A nanobody against a DUF1893 domain-containing protein from Bacillota

The starting design was a 113-residue nanobody, modelled across a strand and a nearby helix of its target, a DUF1893 domain-containing protein from Bacillota. All structures and binding effects here were computed, and none was measured.

Target sequence: MKDLELAKESLIQRDLTIAIAKEDKIIFTSTDKGIKPIYTAVLELKEDLRGASIADRVIGRAAAILCKYAGIRKLYTKLISDEAIKILENGSISFFYDESSPYIKNRDKTDMCPVEKLSQEVESPEELIQKISEFLDRMKQRA

Starting nanobody: DVQLVESGGGLVQPGGSLRLSCAASESSFRSYTMAWYRQGPGEQRELVAVINSVGNTMYADSVKGRFTISRDNAKNMVYLLMSNLRPEDTAVYYCNRYSGGPWGQGTQVTVSS

Modelled complex:
């Protein structure tokens, strides 16, 4: 409970998009939106994420798969998708959320989030990581 | 807009048991993570137990193994079963959404040594 509450308080009080805590310390934070923060944390922290607690503003299917892959133990989010719940409820992660929604919307709230869409096409974390990498590369080239 | 009414508090002997109830007035109750908090004399309100809509739970170390949070989504109810009560458990107990929100009046639990 202590690590999760630390992460949740940091998320809210510091207006972050993500905070990760382990062994009574914050080990990762970001204010970047979308899938990039959790994707970055998974790739950079690797085994240091095992047993960690995460607070994130929004958890969709892709982020849920990444959390399971990373060995996250406890999770809090303000908004969770129904597909993320399905991913998490079959595992060992203790997860808590403010609200649920059928799916995660894009920034304009006119359609499903692009990463939410691509996550529906994959089942393995390794394939998902590859597709997220390709997605993020395309976003850099368009900007 | 959720109204929350706590009940079931009282005076008990050390080692005794109580079951607290929290009635919610809100149709969207099923989608919320709910929690019990407590505030002892001169203390800050502290988190006691948490339950999400699918039954995952989390407890403060001070109550783990003695308290059980549960919910009945059909009745919009949250419960806290408290066993093996100690004088340190004396507090006003509140339920709320884990996200926060307006506080009810709470229900007083007094464990007399």
């Amino acid at each position: 409970m202590k690590d999760l509450e630390l992460a949740k308080e940091s998320l809210i009080q510091r207006d972050l998009t993500i905070a990760i805590a382990k062994e009574d310390k914050i080990i990762f934070t970001s204010t970047d939106k979308g899938i990039k923060p959790i994707y970055t944390a998974v790739l950079e922290l690797k085994e240091d994420l095992r047993g960690a607690s995460i607070a994130d503003r929004v958890i969709g299917r892709a982020a849920a798969i990444l959390c399971k892959y990373a060995g996250i133990r406890k999770l809090y989010t303000k908004l969770i998708s129904d597909e993320a719940i399905k991913i998490l409820e079959n595992g060992s992660i203790s997860f808590f959320y403010d609200e649920s929604s059928p799916y995660i919307k894009n920034r304009d709230k006119t359609d499903m989030c692009p990463v939410e869409k691509l996550s529906q096409e994959v089942e393995s974390p390794e394939e998902l990581i590859q597709k997220i990498s390709e997605f993020l590369d395309r976003m850099k080239q368009r900007a | 807009d959720v109204q929350l009414v706590e009940s079931g508090g009282g005076l008990v002997q050390p080692g005794g048991s109580l079951r607290l109830s929290c009635a919610a007035s809100e149709s969207s109750f099923r989608s919320y993570t709910m929690a019990w908090y407590r505030q002892g004399p001169g203390e800050q309100r502290e988190l006691v137990a948490v339950i999400n809509s699918v039954g995952n739970t989390m407890y403060a170390d001070s109550v783990k193994g003695r308290f059980t949070i549960s919910r009945d989504n059909a009745k919009n109810m949250v419960y806290l079963l408290m066993s093996n009560l100690r004088p340190e458990d004396t507090a006003v107990y509140y339920c709320n959404r884990y996200s926060g929100g307006p506080w009810g009046q709470g229900t007083q639990v007094t464990v007399s040594s």

Numbering runs sequentially along each chain, not by an antibody scheme. The binder's CDR1 and CDR2 lay against target strand residues F95 to Y97, with binder T33, V50, N56 and M58 gathered around target F96. Framework L47 and CDR3 Y98 reached the target's N-terminal helix. Each mutant was built on, and compared with, the best design so far, called the template.

Mutant 1. N56V replaced a CDR2 asparagine that rested on target F96. With it in place, the binder was predicted to bind better. Valine touched target S94 and F95 as well as F96, and its compact, nonpolar side chain probably suited this strand surface better than an amide. N56V entered the template.

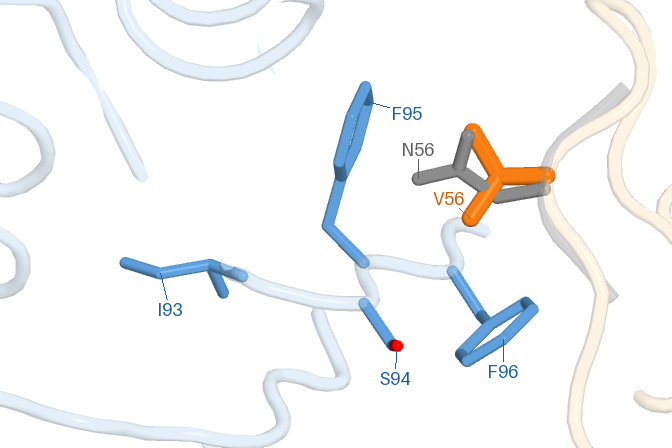
N56V beside target S94, F95 and F96, with the old side chain gray, the new one orange and target residues blue. Dashes in these pictures mark polar contacts in a single prediction; the text counts only contacts that most of the models share.

Mutant 2. M58Q changed a CDR2 methionine that lay against target M1, L4, K74 and F96. Here the substitution sharply lowered predicted binding. Glutamine hydrogen-bonded to K74 but lost L4, suggesting that a polar bond was poor compensation for methionine's fit among largely hydrophobic neighbours. M58 stayed.

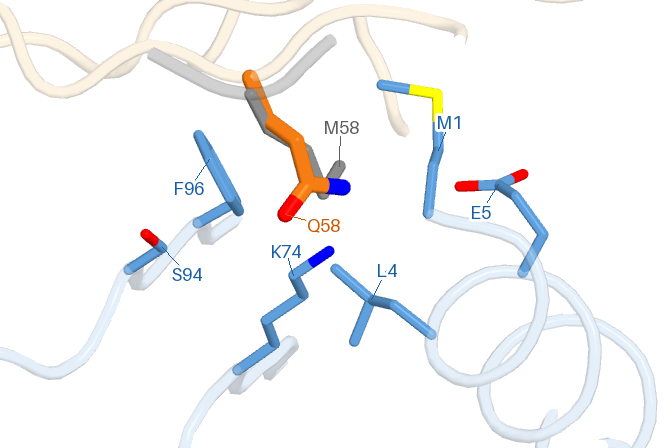
M58Q among target M1, L4, K74 and F96.

Mutant 3. Y98F removed the hydroxyl from a CDR3 tyrosine that hydrogen-bonded to target E5 and contacted K8, Y76 and F96. The computed call was that binding went down. Phenylalanine kept the other partners, including a backbone hydrogen bond to K8, but lost E5, pointing to the hydroxyl as the useful difference.

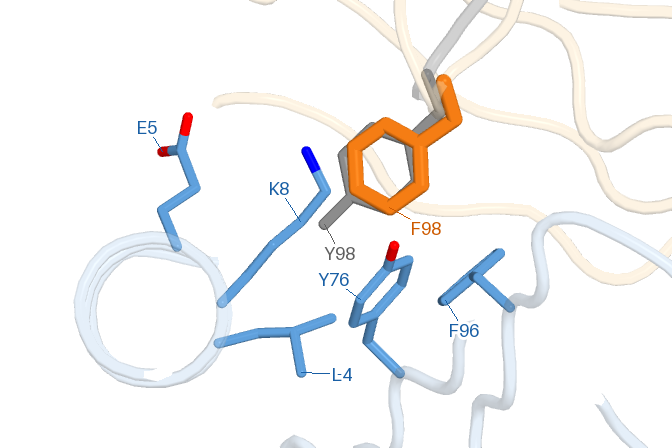
Y98F near target E5, K8, Y76 and F96.

Mutant 4. Y98W put a larger ring in place of the same tyrosine, the partner of target E5. With tryptophan, the modelled binder appeared to bind less tightly. It gained target L4 but also lost E5, so extra ring surface apparently could not replace that hydrogen bond. Y98 stayed.

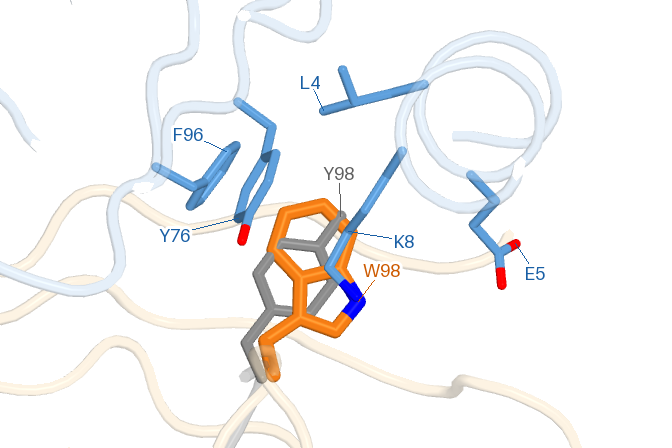
Y98W near target L4, E5, K8, Y76 and F96.

Mutant 5. N52L replaced a CDR2 asparagine that hydrogen-bonded to the backbone of target F95 and touched F96. The mutant was expected to bind worse. Leucine, unable to make that bond, leaned on target Y97. Binder S31 and T33 gained hydrogen bonds, but T33 lost target F96 and L47 lost M1 and E5, suggesting that the amide had helped seat the binder. N52 stayed.

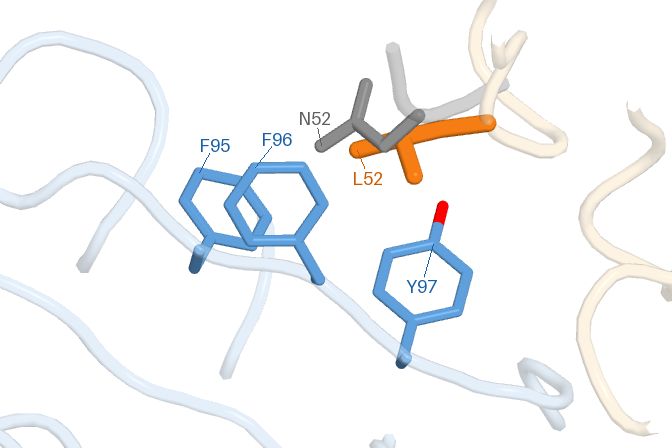
N52L beside target F95, F96 and Y97.

Mutant 6. V56L lengthened the binder side chain lying on target S94, F95 and F96. Here the substitution reduced predicted binding. Leucine touched the same residues, so the contacts did not explain the loss, although the shorter valine may simply have fitted better. V56 stayed.

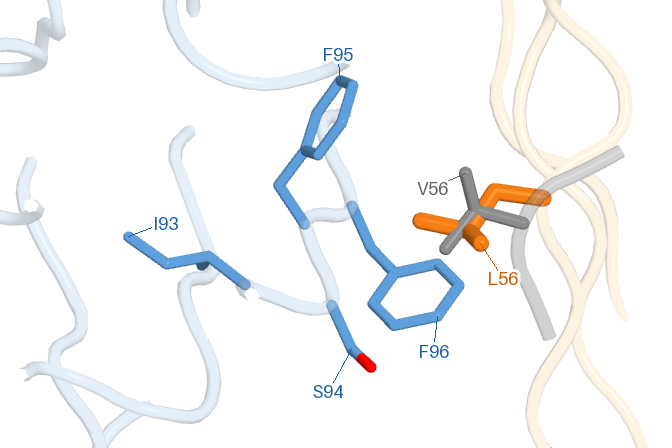
V56L against target S94, F95 and F96.

Mutant 7. S31R changed a CDR1 serine that only grazed target D98. The computed call was that binding went up. Arginine formed a salt bridge with target D82 and lay against S100, hydrogen-bonding to it through both side chain and backbone. Binder S53 also gained a backbone bond to target Y97, and binder V54 reached I85. Arginine's length and charge probably secured this edge of the site, and S31R joined the template.

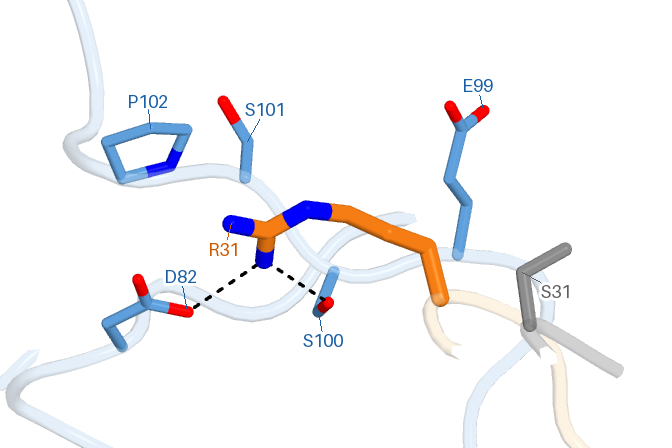
S31R near target D82 and E99 to P102.

Mutant 8. S53Y replaced a CDR2 serine whose backbone and side chain both hydrogen-bonded to target Y97. With tyrosine, the modelled binder appeared to bind far less tightly. Both bonds vanished, and binder R31 lost its salt bridge and part of its hold on target S100. The ring was probably too bulky here, and S53 stayed.

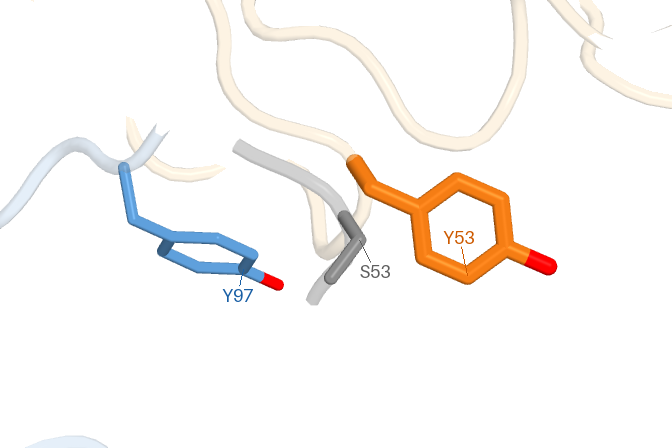
S53Y beside target Y97.

Mutant 9. V56Q put a long amide where binder valine touched target S94, F95 and F96. The mutant was predicted to bind worse. Glutamine bonded to the F95 backbone but gave up S94 and F96, while binder V54 lost target I85. Compact nonpolar packing seemed worth more than the added bond, and V56 stayed.

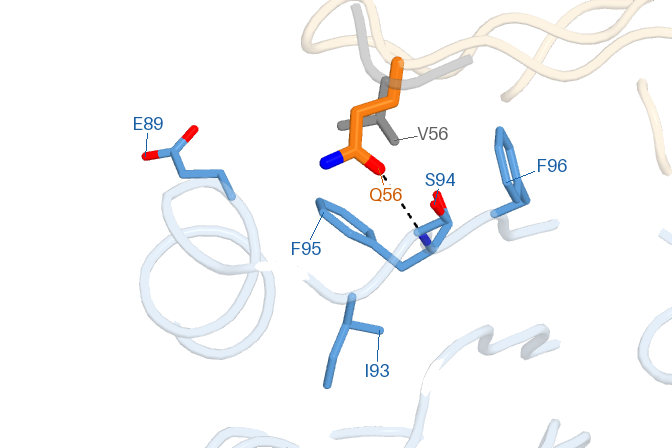
V56Q beside target S94, F95 and F96.

Mutant 10. S53N modestly enlarged the binder serine bonded to target Y97. Here the substitution greatly lowered predicted binding. Asparagine kept a side-chain bond to Y97, but the backbone bond disappeared, as did the contact of binder V54 with target I85. As with tyrosine, extra size may have prevented the loop's close approach. S53 stayed.

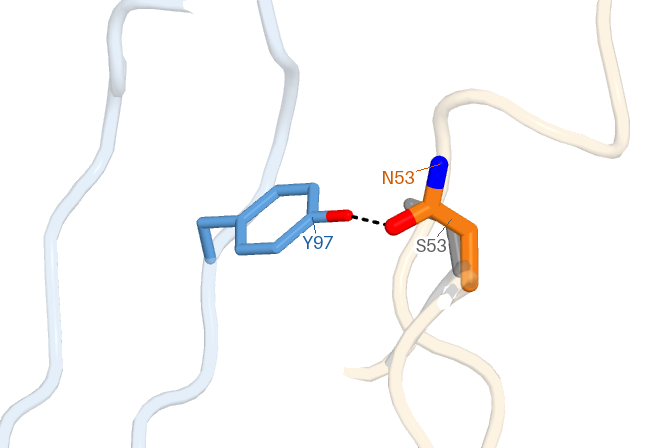
S53N beside target Y97.

Mutant 11. T57V removed the hydroxyl from a CDR2 threonine that skimmed target S94 and F96. The computed call was that binding stayed about flat. Valine was equally peripheral, which probably explained the indifference. T57 stayed.

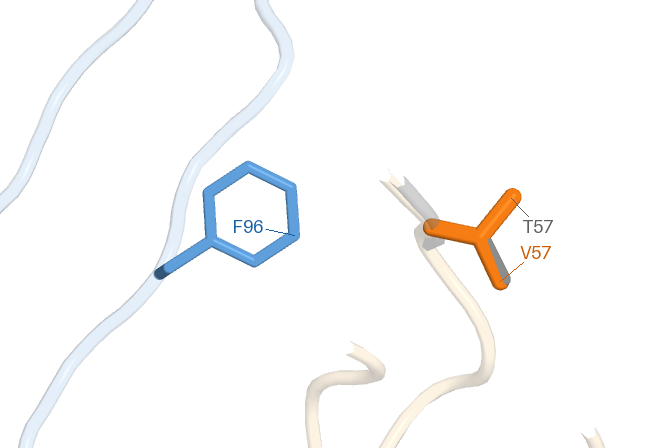
T57V near target F96.

Mutant 12. R31P replaced the binder arginine that engaged target D82 and S100. With proline, the modelled binder appeared to bind less tightly. Lacking both charge and a backbone NH, proline made neither interaction and only brushed target Y97 and D98. Binder L47's neighbours in CDR2 also changed partners, with N52 gaining target F96 while V54 lost I85 and S53 lost its backbone bond. Losing the arginine anchor was the likely cause, and R31 stayed.

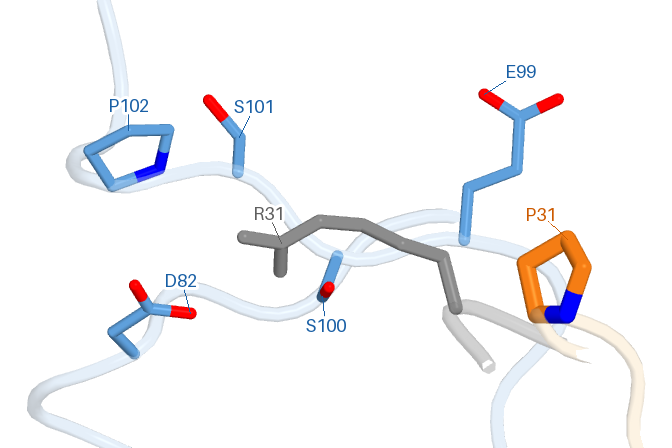
R31P near target D82 and E99 to P102.

Mutant 13. S99H changed a CDR3 serine resting on target D98. The mutant was expected to bind about the same. Histidine kept that contact and added none, so its ring apparently had little to offer. Binder S99 stayed.

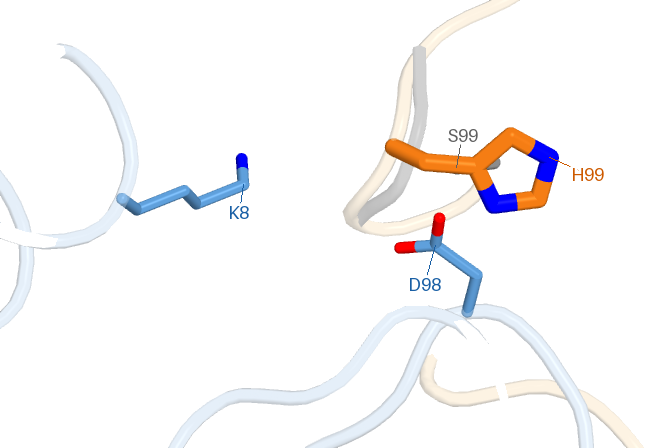
S99H near target K8 and D98.

Mutant 14. T33L replaced a CDR1 threonine that touched target F96 and hydrogen-bonded to the Y97 backbone through both its hydroxyl and its own backbone. Here the substitution sharply cut predicted binding. Leucine touched both rings but made neither bond. Binder Y98 also lost its bond to target E5 and its contact with F96, and bonded differently to K8. Threonine's small size and hydroxyl probably kept the two surfaces aligned, so T33 stayed.

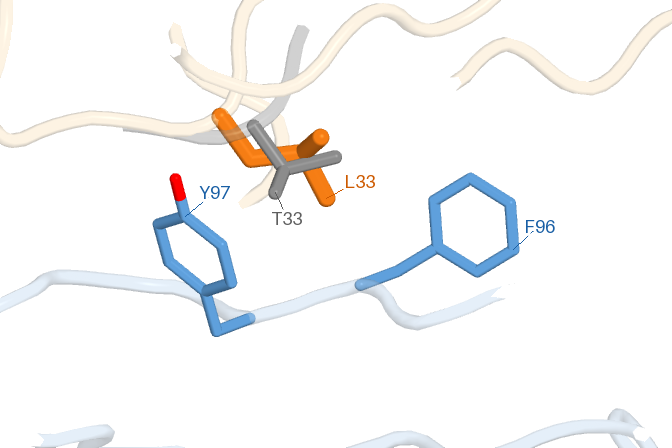
T33L beside target F96 and Y97.

Mutant 15. Y32L replaced a CDR1 tyrosine that lay against target E99. The computed call was that binding went up. Leucine retained that contact, and binder S53 now also nestled against target Y97. The smaller side chain may have let the loops settle, though the contacts offered only a thin explanation. Y32L joined the template.

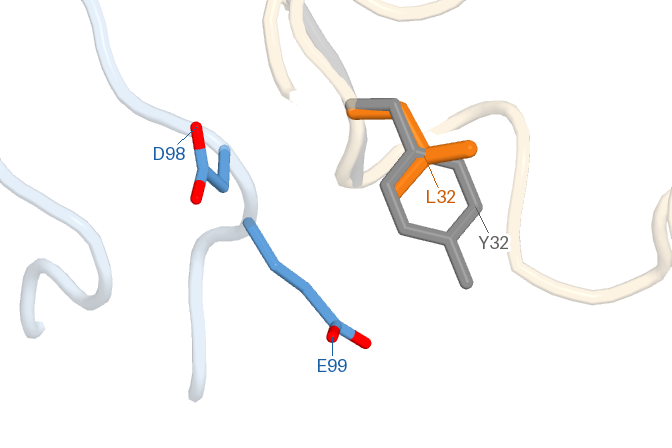
Y32L near target D98 and E99.

Mutant 16. T57Y placed a large ring where binder threonine had scarcely touched target F96. With tyrosine, the modelled binder appeared to bind about as tightly. The ring only skimmed target S94 and F96, consistent with a position outside the working interface. T57 stayed.

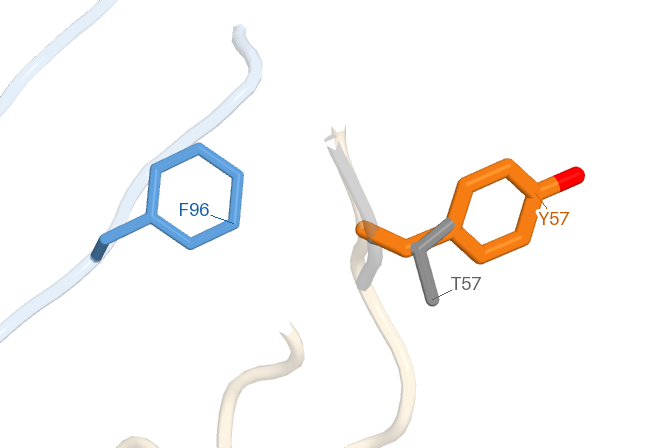
T57Y near target F96.

Mutant 17. R31N shortened the binder arginine that paired with target D82, bonded to S100 and by now also lay along S101 and P102. The mutant was predicted to bind far worse. Asparagine only grazed target Y97 to S100, and binder L32 lost target E99. A short, neutral amide presumably could not supply arginine's reach or charge. R31 stayed.

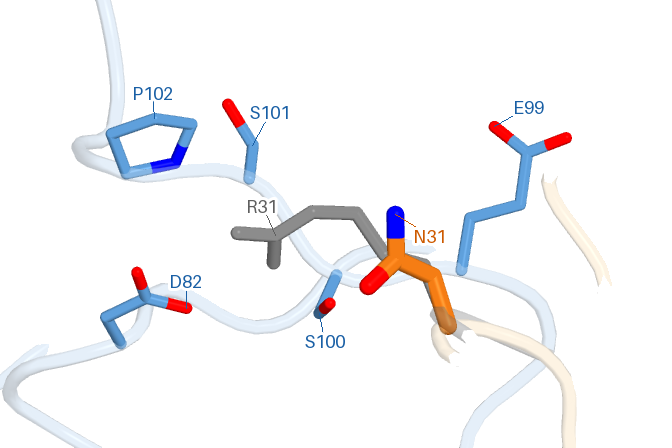
R31N near target D82 and E99 to P102.

Mutant 18. S28A removed the hydroxyl from a CDR1 serine in faint contact with target E99. Here the substitution kept predicted binding roughly steady. Alanine had no stable target contact, suggesting that the serine had contributed little. S28 stayed.

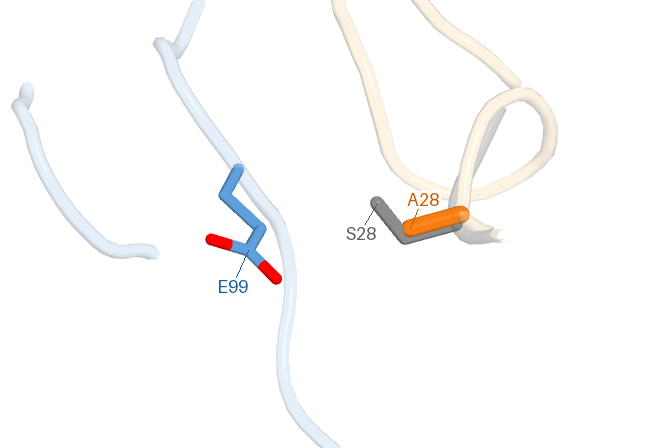
S28A near target E99.

The best design overall was mutant 15, carrying N56V, S31R and Y32L. It was predicted to bind far better than the starting design, and its interface was modelled with confidence.

Final nanobody: DVQLVESGGGLVQPGGSLRLSCAASESSFRRLTMAWYRQGPGEQRELVAVINSVGVTMYADSVKGRFTISRDNAKNMVYLLMSNLRPEDTAVYYCNRYSGGPWGQGTQVTVSS

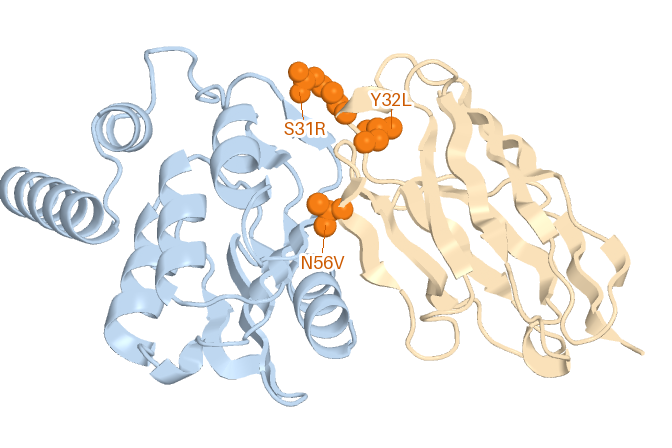
The final complex, with the target pale blue, the binder pale orange and side chains that differ from the start as orange spheres.

The predictions favored a binder that combined close hydrogen bonding along the target's F95 to Y97 strand with nonpolar packing around F96. The bonds came from small polar side chains, binder T33, N52 and S53. The packing was best served by compact valine at binder position 56 and by methionine at 58, which also reached target L4. At the flanks, the models preferred arginine at binder position 31, for target D82 and S100, and tyrosine at 98, for target E5. Leucine was favored over tyrosine at binder position 32, for less certain reasons.

The predictions argued against enlarging binder position 53, placing leucine at 33, 52 or 56, trading the packing at 56 or 58 for an amide, or giving up the arginine at 31 or the hydroxyl at 98. Binder positions 28, 57 and 99 tolerated the substitutions tried but offered no predicted gain.